# Nanobody designs against a DUF1292 protein

The target is the DUF1292 domain-containing protein from Negativicoccus succinicivorans.

Target sequence: MNDTEVKERLAELGVVETEAEDEVLLVQDFADGRYAVITDSEGRAPETFAEELYWTLYADDGEFLWTVTIQDGAALADLLAAGAGDEDLITRMSDLRAKNTEEFLNRQ

Starting nanobody, the first template: QVQLQESGGGLVQPGGSLRLSCAASGFTISTNDMYWVRQAPEKGLEWVSTIYVDTGKTYYKESVKGRFTVSRDNAKNTLYLQMNSLKPEDAAQYYCATGSLSGGKIKLSYRGQGTQVTVSS

This is the structural model for those sequences.
Amino acid sequence: MNDTEVKERLAELGVVETEAEDEVLLVQDFADGRYAVITDSEGRAPETFAEELYWTLYADDGEFLWTVTIQDGAALADLLAAGAGDEDLITRMSDLRAKNTEEFLNRQ
Amino acid sequence: QVQLQESGGGLVQPGGSLRLSCAASGFTISTNDMYWVRQAPEKGLEWVSTIYVDTGKTYYKESVKGRFTVSRDNAKNTLYLQMNSLKPEDAAQYYCATGSLSGGKIKLSYRGQGTQVTVSS
């Protein structure tokens, strides 16, 4: 899946481009007012979806909650497509964060 | 604005102890995975310890296990690293951080300025 196909798939799954200050951000809103921002390693909207992405959850007032590393844009799209609602998705993202931590620790 | 400020570093003899502190503002440490990482001169960033948000479970690099203890005081929004039985190999700039761990890579969303630990022999 190329970057254009990934971007289109993410848009169909509710990831929208939004303007904040001087930048365009990739944002996913949740019904309770929380939102996630999807970035590259520099904290910007990704220019490619073939590399690691960072999915960061914020409270409705903008407070940073936590972040998880996603392998690439196709993996992100698969996670979003498998969701059975906001809490299911957020729980699976938290589970992925725990799995990533365990995998990191196993390599140390 | 998220800020992390480390303190408690210093000069210690081998076998000595230090307690590092990390005061956080702009977010809640008890709802985040928190890390201690360190960097020695001419070396890359090295993961030291993690306290996991959901369970409070702690994890340590093998070389510090049994000597270092990570903890937090939620009321003060402060993370700690108790370092005992310090070795020359432990000398480094120590940072508290939050972010994401994956593969063999540490992605820091936020970190402090660091605090220096020096172990003289």

All structures here are modeled, so every binding effect is a prediction, not a measurement.

## Design 1: V53→F + S100→H

Binder V53 grazes target R97, while binder S100 lies against target T67 and V68 and hydrogen-bonds to T69. Relative to the template, the pair is predicted to disfavor complex formation. No reliable pose emerges, and neither mutation can be blamed alone.

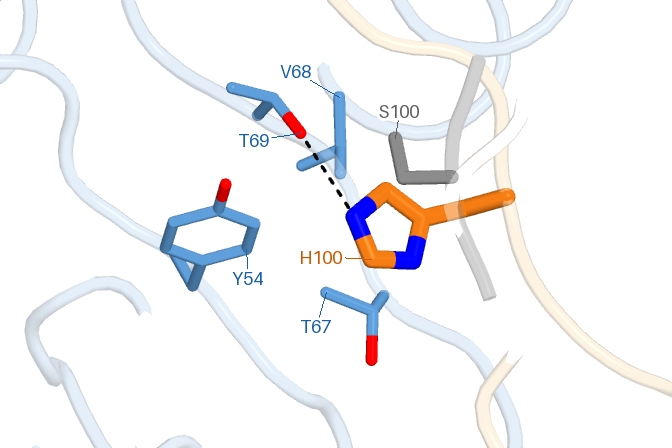
S100→H near target T67, V68 and T69, with the old side chain gray, the new one orange and target residues blue. In every panel, a dashed line is a polar contact in that particular model; the text goes by what most predictions agree on, which may be fewer bonds.

## Design 2: S102→T + G104→R

In CDR3, S102 hydrogen-bonds to target E52 and touches T69; binder G104 skims target F104 and R107. With these mutations, predicted binding drops sharply. The model finds no convincing pose, perhaps because losing glycine restricts the loop.

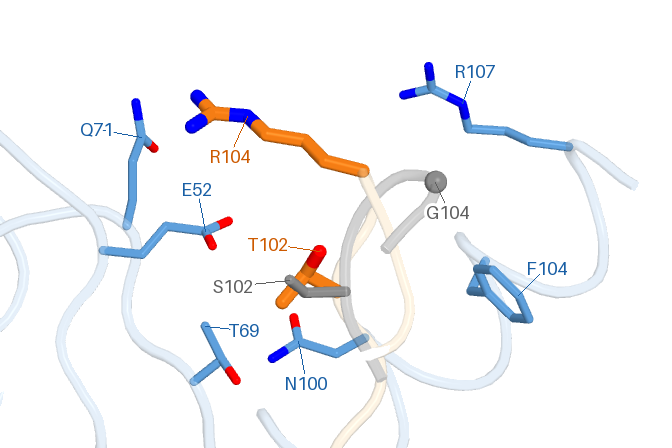
S102→T + G104→R near target E52, T69, F104 and R107.

## Design 3: G26→Y + S100→G + Y110→A

Binder G26 brushes target E63, S100 bonds to target T69, and Y110 rests on target F64. After these changes, the complex is expected to form much less readily. Its geometry is uncertain, but removing the serine hydroxyl and tyrosine ring plausibly loosens the hold on the strand and adjoining loop.

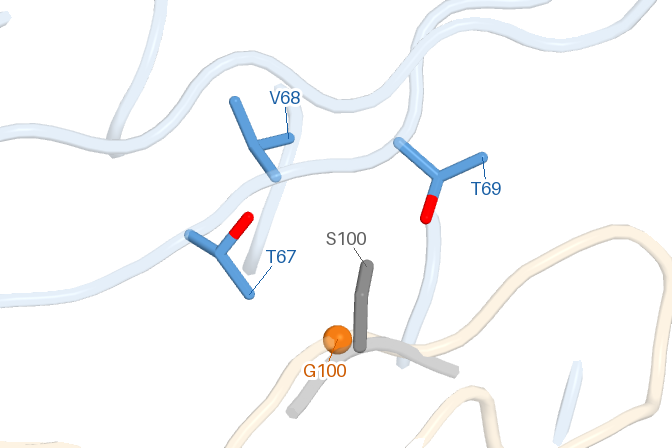
S100→G beside target T67, V68 and T69.

## Design 4: F27→R + N32→L

In CDR1, F27 packs against target F64, and N32 hydrogen-bonds to the target's L65 backbone. Against the template, the mutations seem to strongly disfavor the modeled complex. No dependable pose results. Arginine may replace the aromatic contact poorly, and leucine's side chain cannot hydrogen-bond.

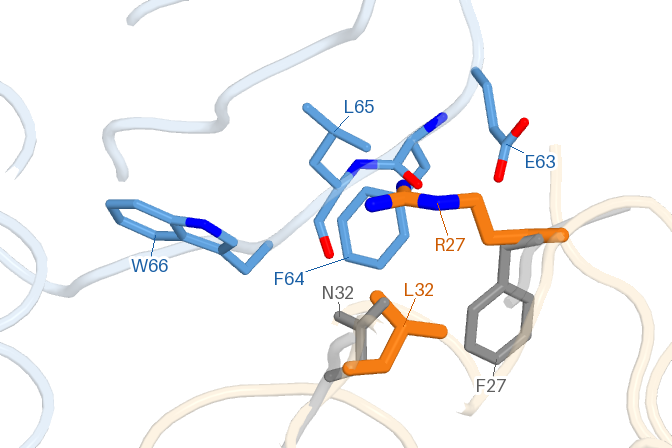
F27→R + N32→L overlaid on the template's pose, near target F64 and L65.

## Design 5: S100→F + S102→I + K107→L

Binder S100 and S102 hydrogen-bond to target T69 and E52 respectively, and K107 lies against target S41 and Y54. If all three become hydrophobic, computed binding falls steeply. Placement is unresolved; the loop may need some polar groups facing this patch.

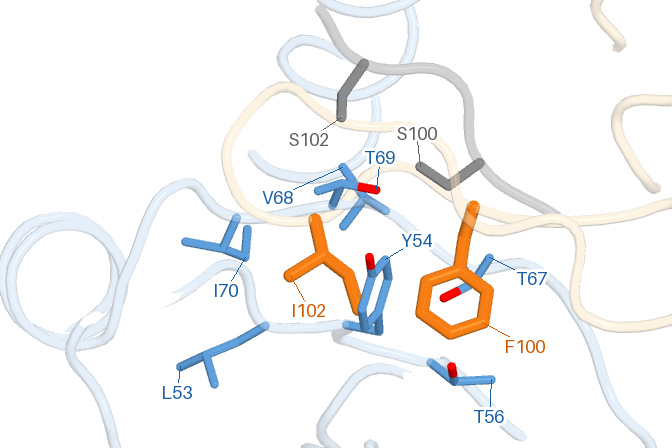
S100→F + S102→I overlaid on the template's pose, near target Y54, T67 and T69.

## Design 6: S100→G + S109→R

Binder S100 sits on the target strand from T67 to T69, and S109 just reaches target T67. With both replaced, the complex is predicted to form far less readily. There is no trustworthy pose. Glycine at 100, shared with design 3, is a suspect, though neither design isolates it.

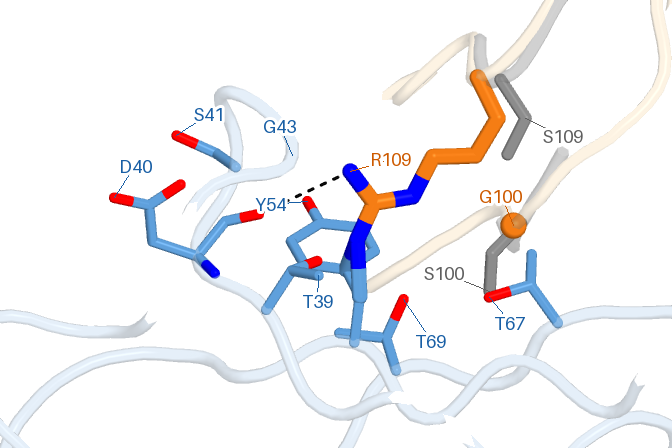
S100→G + S109→R near target S41, Y54, T67 and T69.

## Design 7: L101→V + S102→F

Binder L101 contacts T101 and F104 on the target helix, while S102 bonds to target E52. Relative to the template, the pair is predicted to strongly favor complex formation, and this design becomes the template.

V101 keeps the helix contacts and adds packing and a backbone hydrogen bond with target N100. F102 covers target E52, T69 and Q71, and binder K107 gains a salt bridge to E52, though S100 loses its bond to the target's T69 backbone. The shorter valine may seat the loop closer while the ring buries more surface.

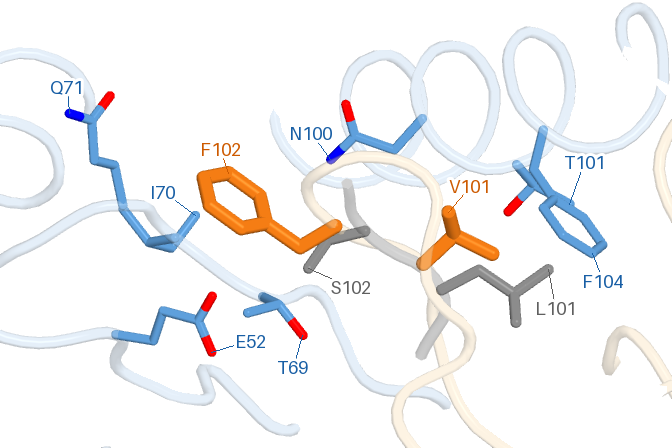
L101→V + S102→F among target E52, T69, Q71, N100, T101 and F104.

## Design 8: S100→T + V101→Q + I106→F

Binder S100 bonds to target T69, V101 nestles against target N100, T101 and F104, and I106 also meets F104. With these mutations, predicted binding goes far down. No pose is credible, possibly because the larger side chains crowd CDR3 between strand and helix.

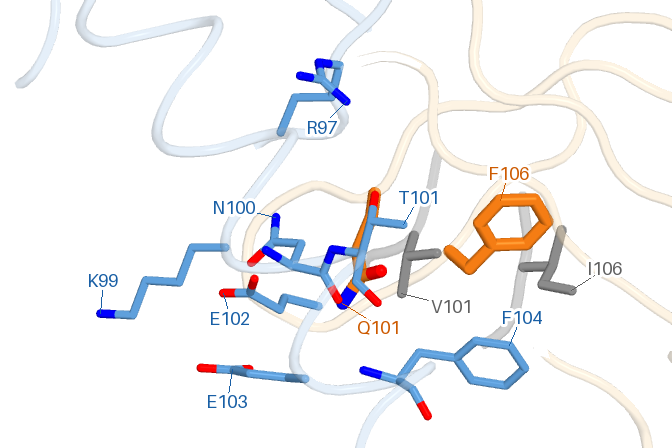
V101→Q + I106→F overlaid on the template's pose, near target N100, T101 and F104.

## Design 9: F27→W + T28→N + K107→N

Binder F27 rests on target F64, T28 grazes target E63, and K107 pairs with target E52 and touches Y54. Once they are mutated, the complex is expected to form much less readily.

W27 keeps its partner, N28 makes a backbone hydrogen bond with target E63, and N107 hydrogen-bonds to target E52 and T69. These gains may not repay the loss of the salt bridge and of binder N32's bond to target L65.

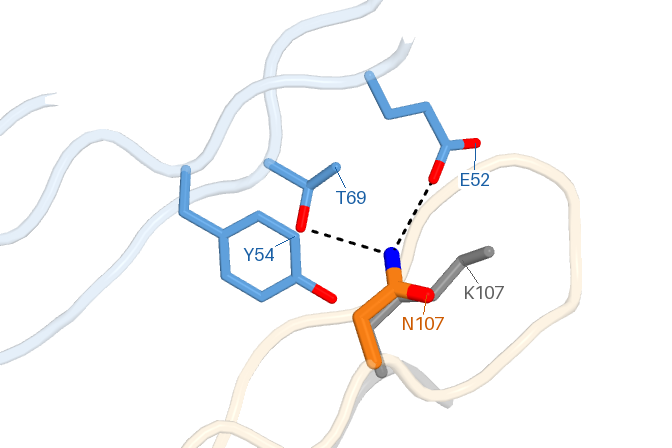
K107→N beside target E52, Y54 and T69.

## Design 10: S100→H

Binder S100 touches target T67 and V68 and hydrogen-bonds to T69. Compared with the template, histidine seems to favor the modeled complex, and it is carried forward.

H100 keeps those contacts, adds hydrogen bonds to the target backbone at T67 and T69, and reaches target R97. A ring that both packs and hydrogen-bonds likely suits this exposed strand, outweighing losses such as binder D54's salt bridge to R97. Design 1 had the same mutation, but alongside V53→F and before CDR3 changed.

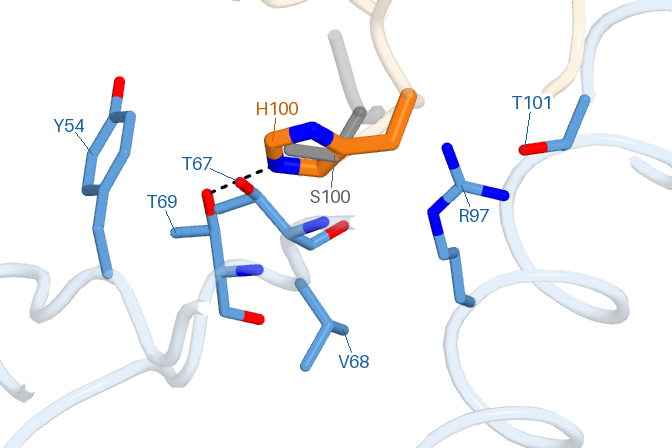
S100→H among target T67, V68, T69 and R97.

## Design 11: V101→L

Binder V101 packs against target N100, T101 and F104. If leucine is restored, computed binding drops steeply. The model no longer settles on a pose. This lone mutation suggests that the present loop has room for valine but not for a longer side chain.

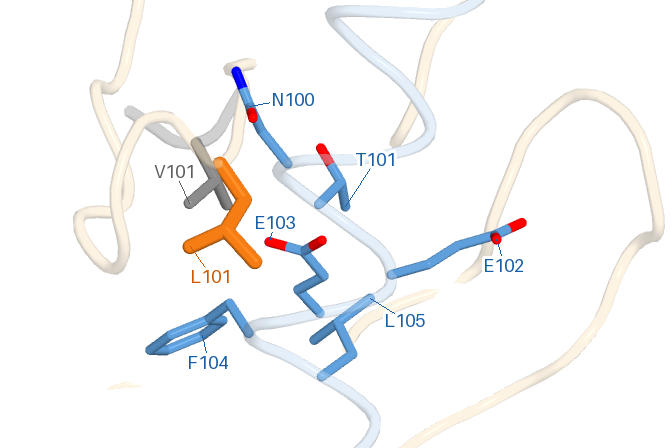
V101→L overlaid on the template's pose, near target N100, T101 and F104.

## Design 12: N32→L + F102→H + Y110→T

Binder N32 hydrogen-bonds to target L65 and R97, F102 covers target E52 and T69 through Q71, and Y110 meets target F64. After these mutations, the complex is predicted to form far less readily. With no reliable pose, lost hydrogen bonding and reduced aromatic packing are only candidate causes.

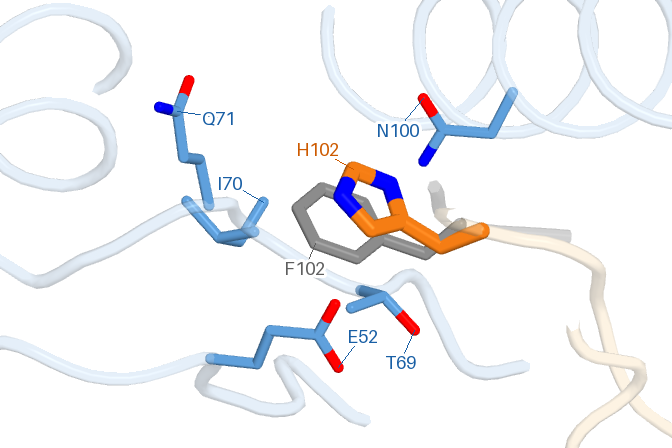
F102→H near target E52, T69, I70 and Q71.

## Design 13: T31→I + Y52→I + V53→F

Binder T31 brushes target W66, Y52 hydrogen-bonds to target E102, and V53 has no lasting contact. Relative to the template, the trio is predicted to favor complex formation, and this design becomes the template.

I31 packs against target L65 and makes a backbone hydrogen bond with R97. I52 stays against target E102, and F53 lies on R97. Binder D33 trades its salt bridge with R97 for a hydrogen bond to target T101, and binder Y59 bonds to target N106. Added packing may explain the gain, since aromatic rings suit arginine, but no mutation is tested alone.

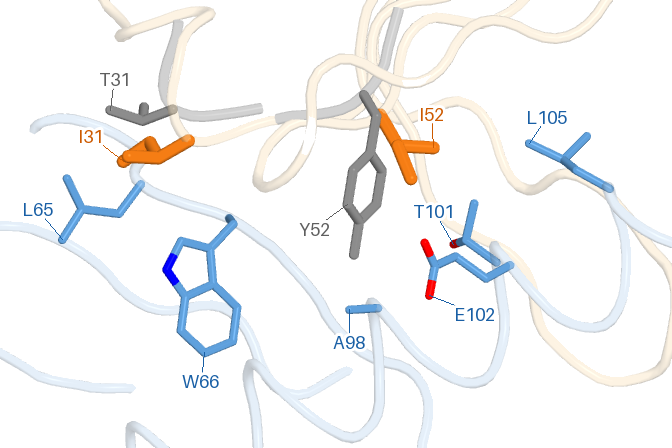
T31→I + Y52→I near target L65, W66, E102 and L105.

## Design 14: V101→L + F102→I

Binder V101 sits against target N100, T101 and F104, and F102 against target E52, T69 and Q71. With both changed, predicted binding falls sharply. The pose shifts: L101 loses target T101, I102 moves to target Y54 and T67, and binder F27 and I31 leave target F64 and L65. A poor CDR3 fit may pull CDR1 away.

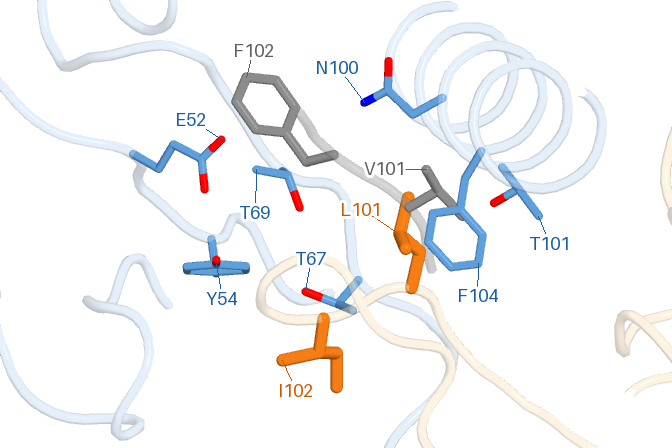
V101→L + F102→I near target Y54, T67, N100 and F104.

## Design 15: Y35→N + S109→E + Y110→M

Binder Y35 skims target T101, S109 skims target F64 and T67, and Y110 packs against F64. With these substitutions, the complex is expected to form much less readily. Its pose is uncertain. Designs 3 and 12 also replace Y110 and fare badly, hinting that the ring matters, though other mutations always accompany its loss.

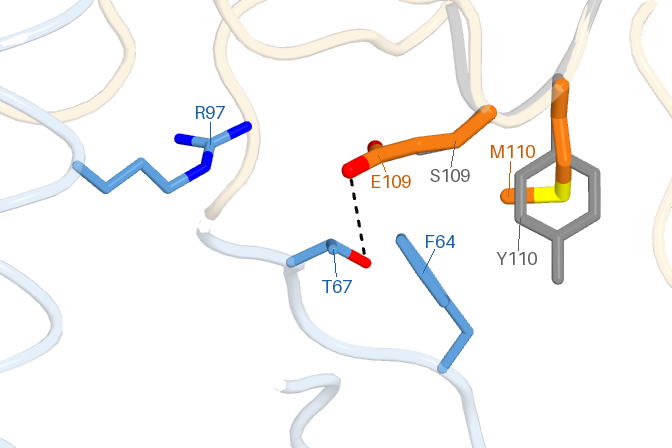
S109→E + Y110→M near target F64, T67 and R97.

## Design 16: G104→K + I106→L

Binder G104 grazes target F104, and I106 packs against it. Compared with the template, the pair seems to strongly disfavor the modeled complex. Both positions keep similar contacts, which leaves the large drop mostly unexplained. Farther away, binder I52 leaves target E102 and Y59 loses its bond to target N106.

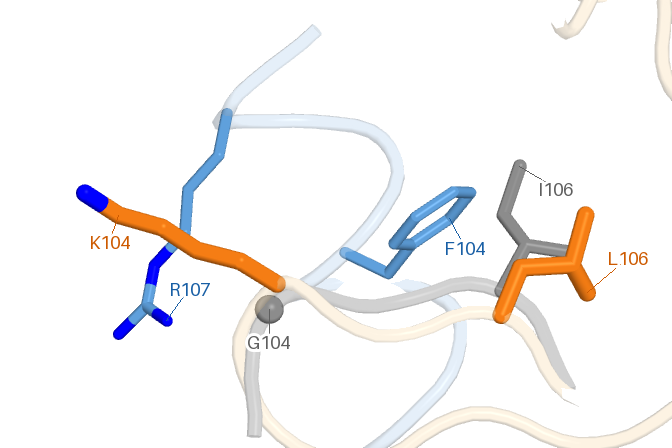
G104→K + I106→L beside target F104 and R107.

## Design 17: H100→M + I106→Y + K107→Y

Binder H100 hydrogen-bonds to target T69, I106 touches target F104, and K107 pairs with target E52. If all three are replaced, computed binding goes far down. M100 and Y106 preserve the packing, and Y107 hydrogen-bonds to E52 and meets target Y54. The likely cost is losing histidine's hydrogen bonds and lysine's charge.

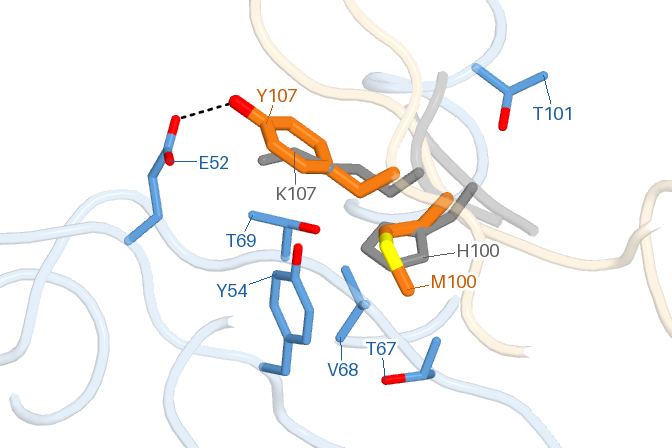
H100→M + K107→Y near target E52, Y54, T67 and T69.

## Design 18: G26→H + V101→H

Binder G26 lightly touches target E63 and F64, while V101 rests on the target helix. With histidine at both, the complex is predicted to form far less readily. H101 hydrogen-bonds to target N100 and T101, but binder W47 and T50 lose target L105. The bulkier residue may lever the framework off the helix.

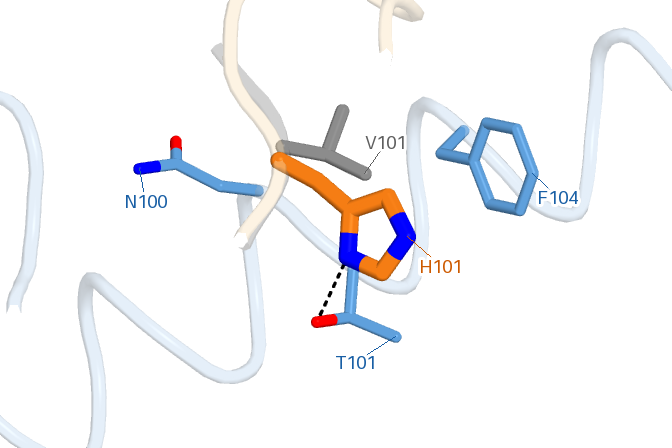
V101→H beside target N100, T101 and F104.

## Design 19: H100→T + V101→L + I106→L

Binder H100 holds the target strand at T69, while V101 and I106 share target F104. Relative to the template, these mutations are predicted to strongly disfavor complex formation. The binder shifts, moving T100 to target F64 and displacing CDR1 from F64 and L65, though both leucines still reach F104. The resemblance to design 14 points tentatively to L101.

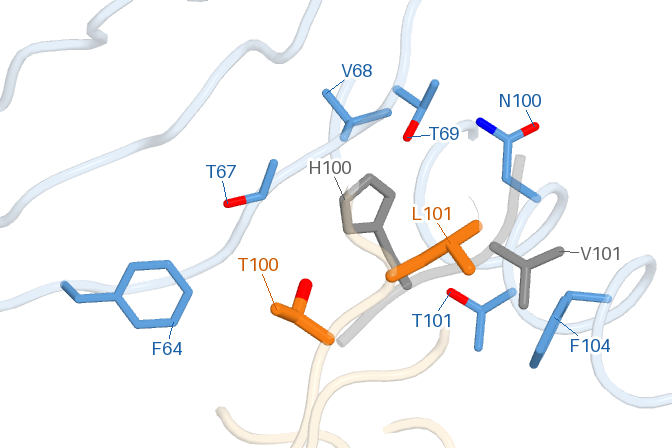
H100→T + V101→L near target F64, T69, N100 and F104.

## What the predictions favor

Design 13 is the best overall and is predicted to bind far better than the start. It carries T31→I + Y52→I + V53→F + S100→H + L101→V + S102→F.

Final sequence: QVQLQESGGGLVQPGGSLRLSCAASGFTISINDMYWVRQAPEKGLEWVSTIIFDTGKTYYKESVKGRFTVSRDNAKNTLYLQMNSLKPEDAAQYYCATGHVFGGKIKLSYRGQGTQVTVSS

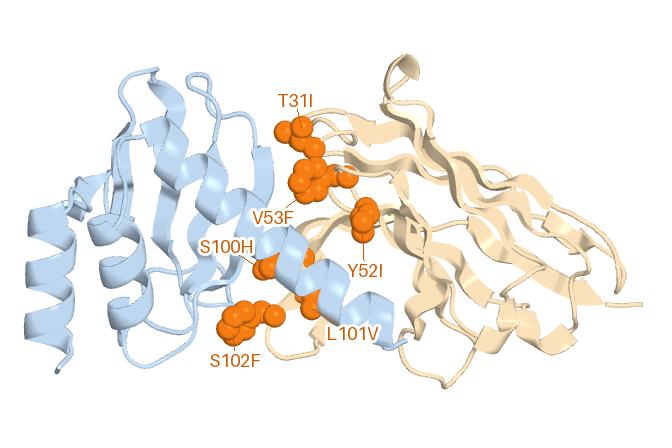
The whole final complex, with the target pale blue, the binder pale orange and side chains that differ from the start as orange spheres.

The predictions favor a CDR3 that bridges the target's strand and helix. Single mutations give the clearest evidence: binder position 100 prefers histidine, which packs along the strand and hydrogen-bonds to target T69, and position 101 prefers compact valine against target N100, T101 and F104. Combined mutations support phenylalanine at 102 over target E52, T69 and Q71, and a positive charge at 107 to pair with E52.

Around this core, the favored binder places aromatic F27 and Y110 on target F64, hydrophobic I31 and hydrogen-bonding N32 at target L65, and F53 on target R97. Its I106 meets target F104, while W47, T50 and Y59 cover target L105.

The predictions argue against longer side chains at binder position 101. Less directly, they discourage glycine at 100, a neutral residue at 107, and replacing G104 or Y110. They also caution against adding local hydrogen bonds at the expense of established contacts elsewhere.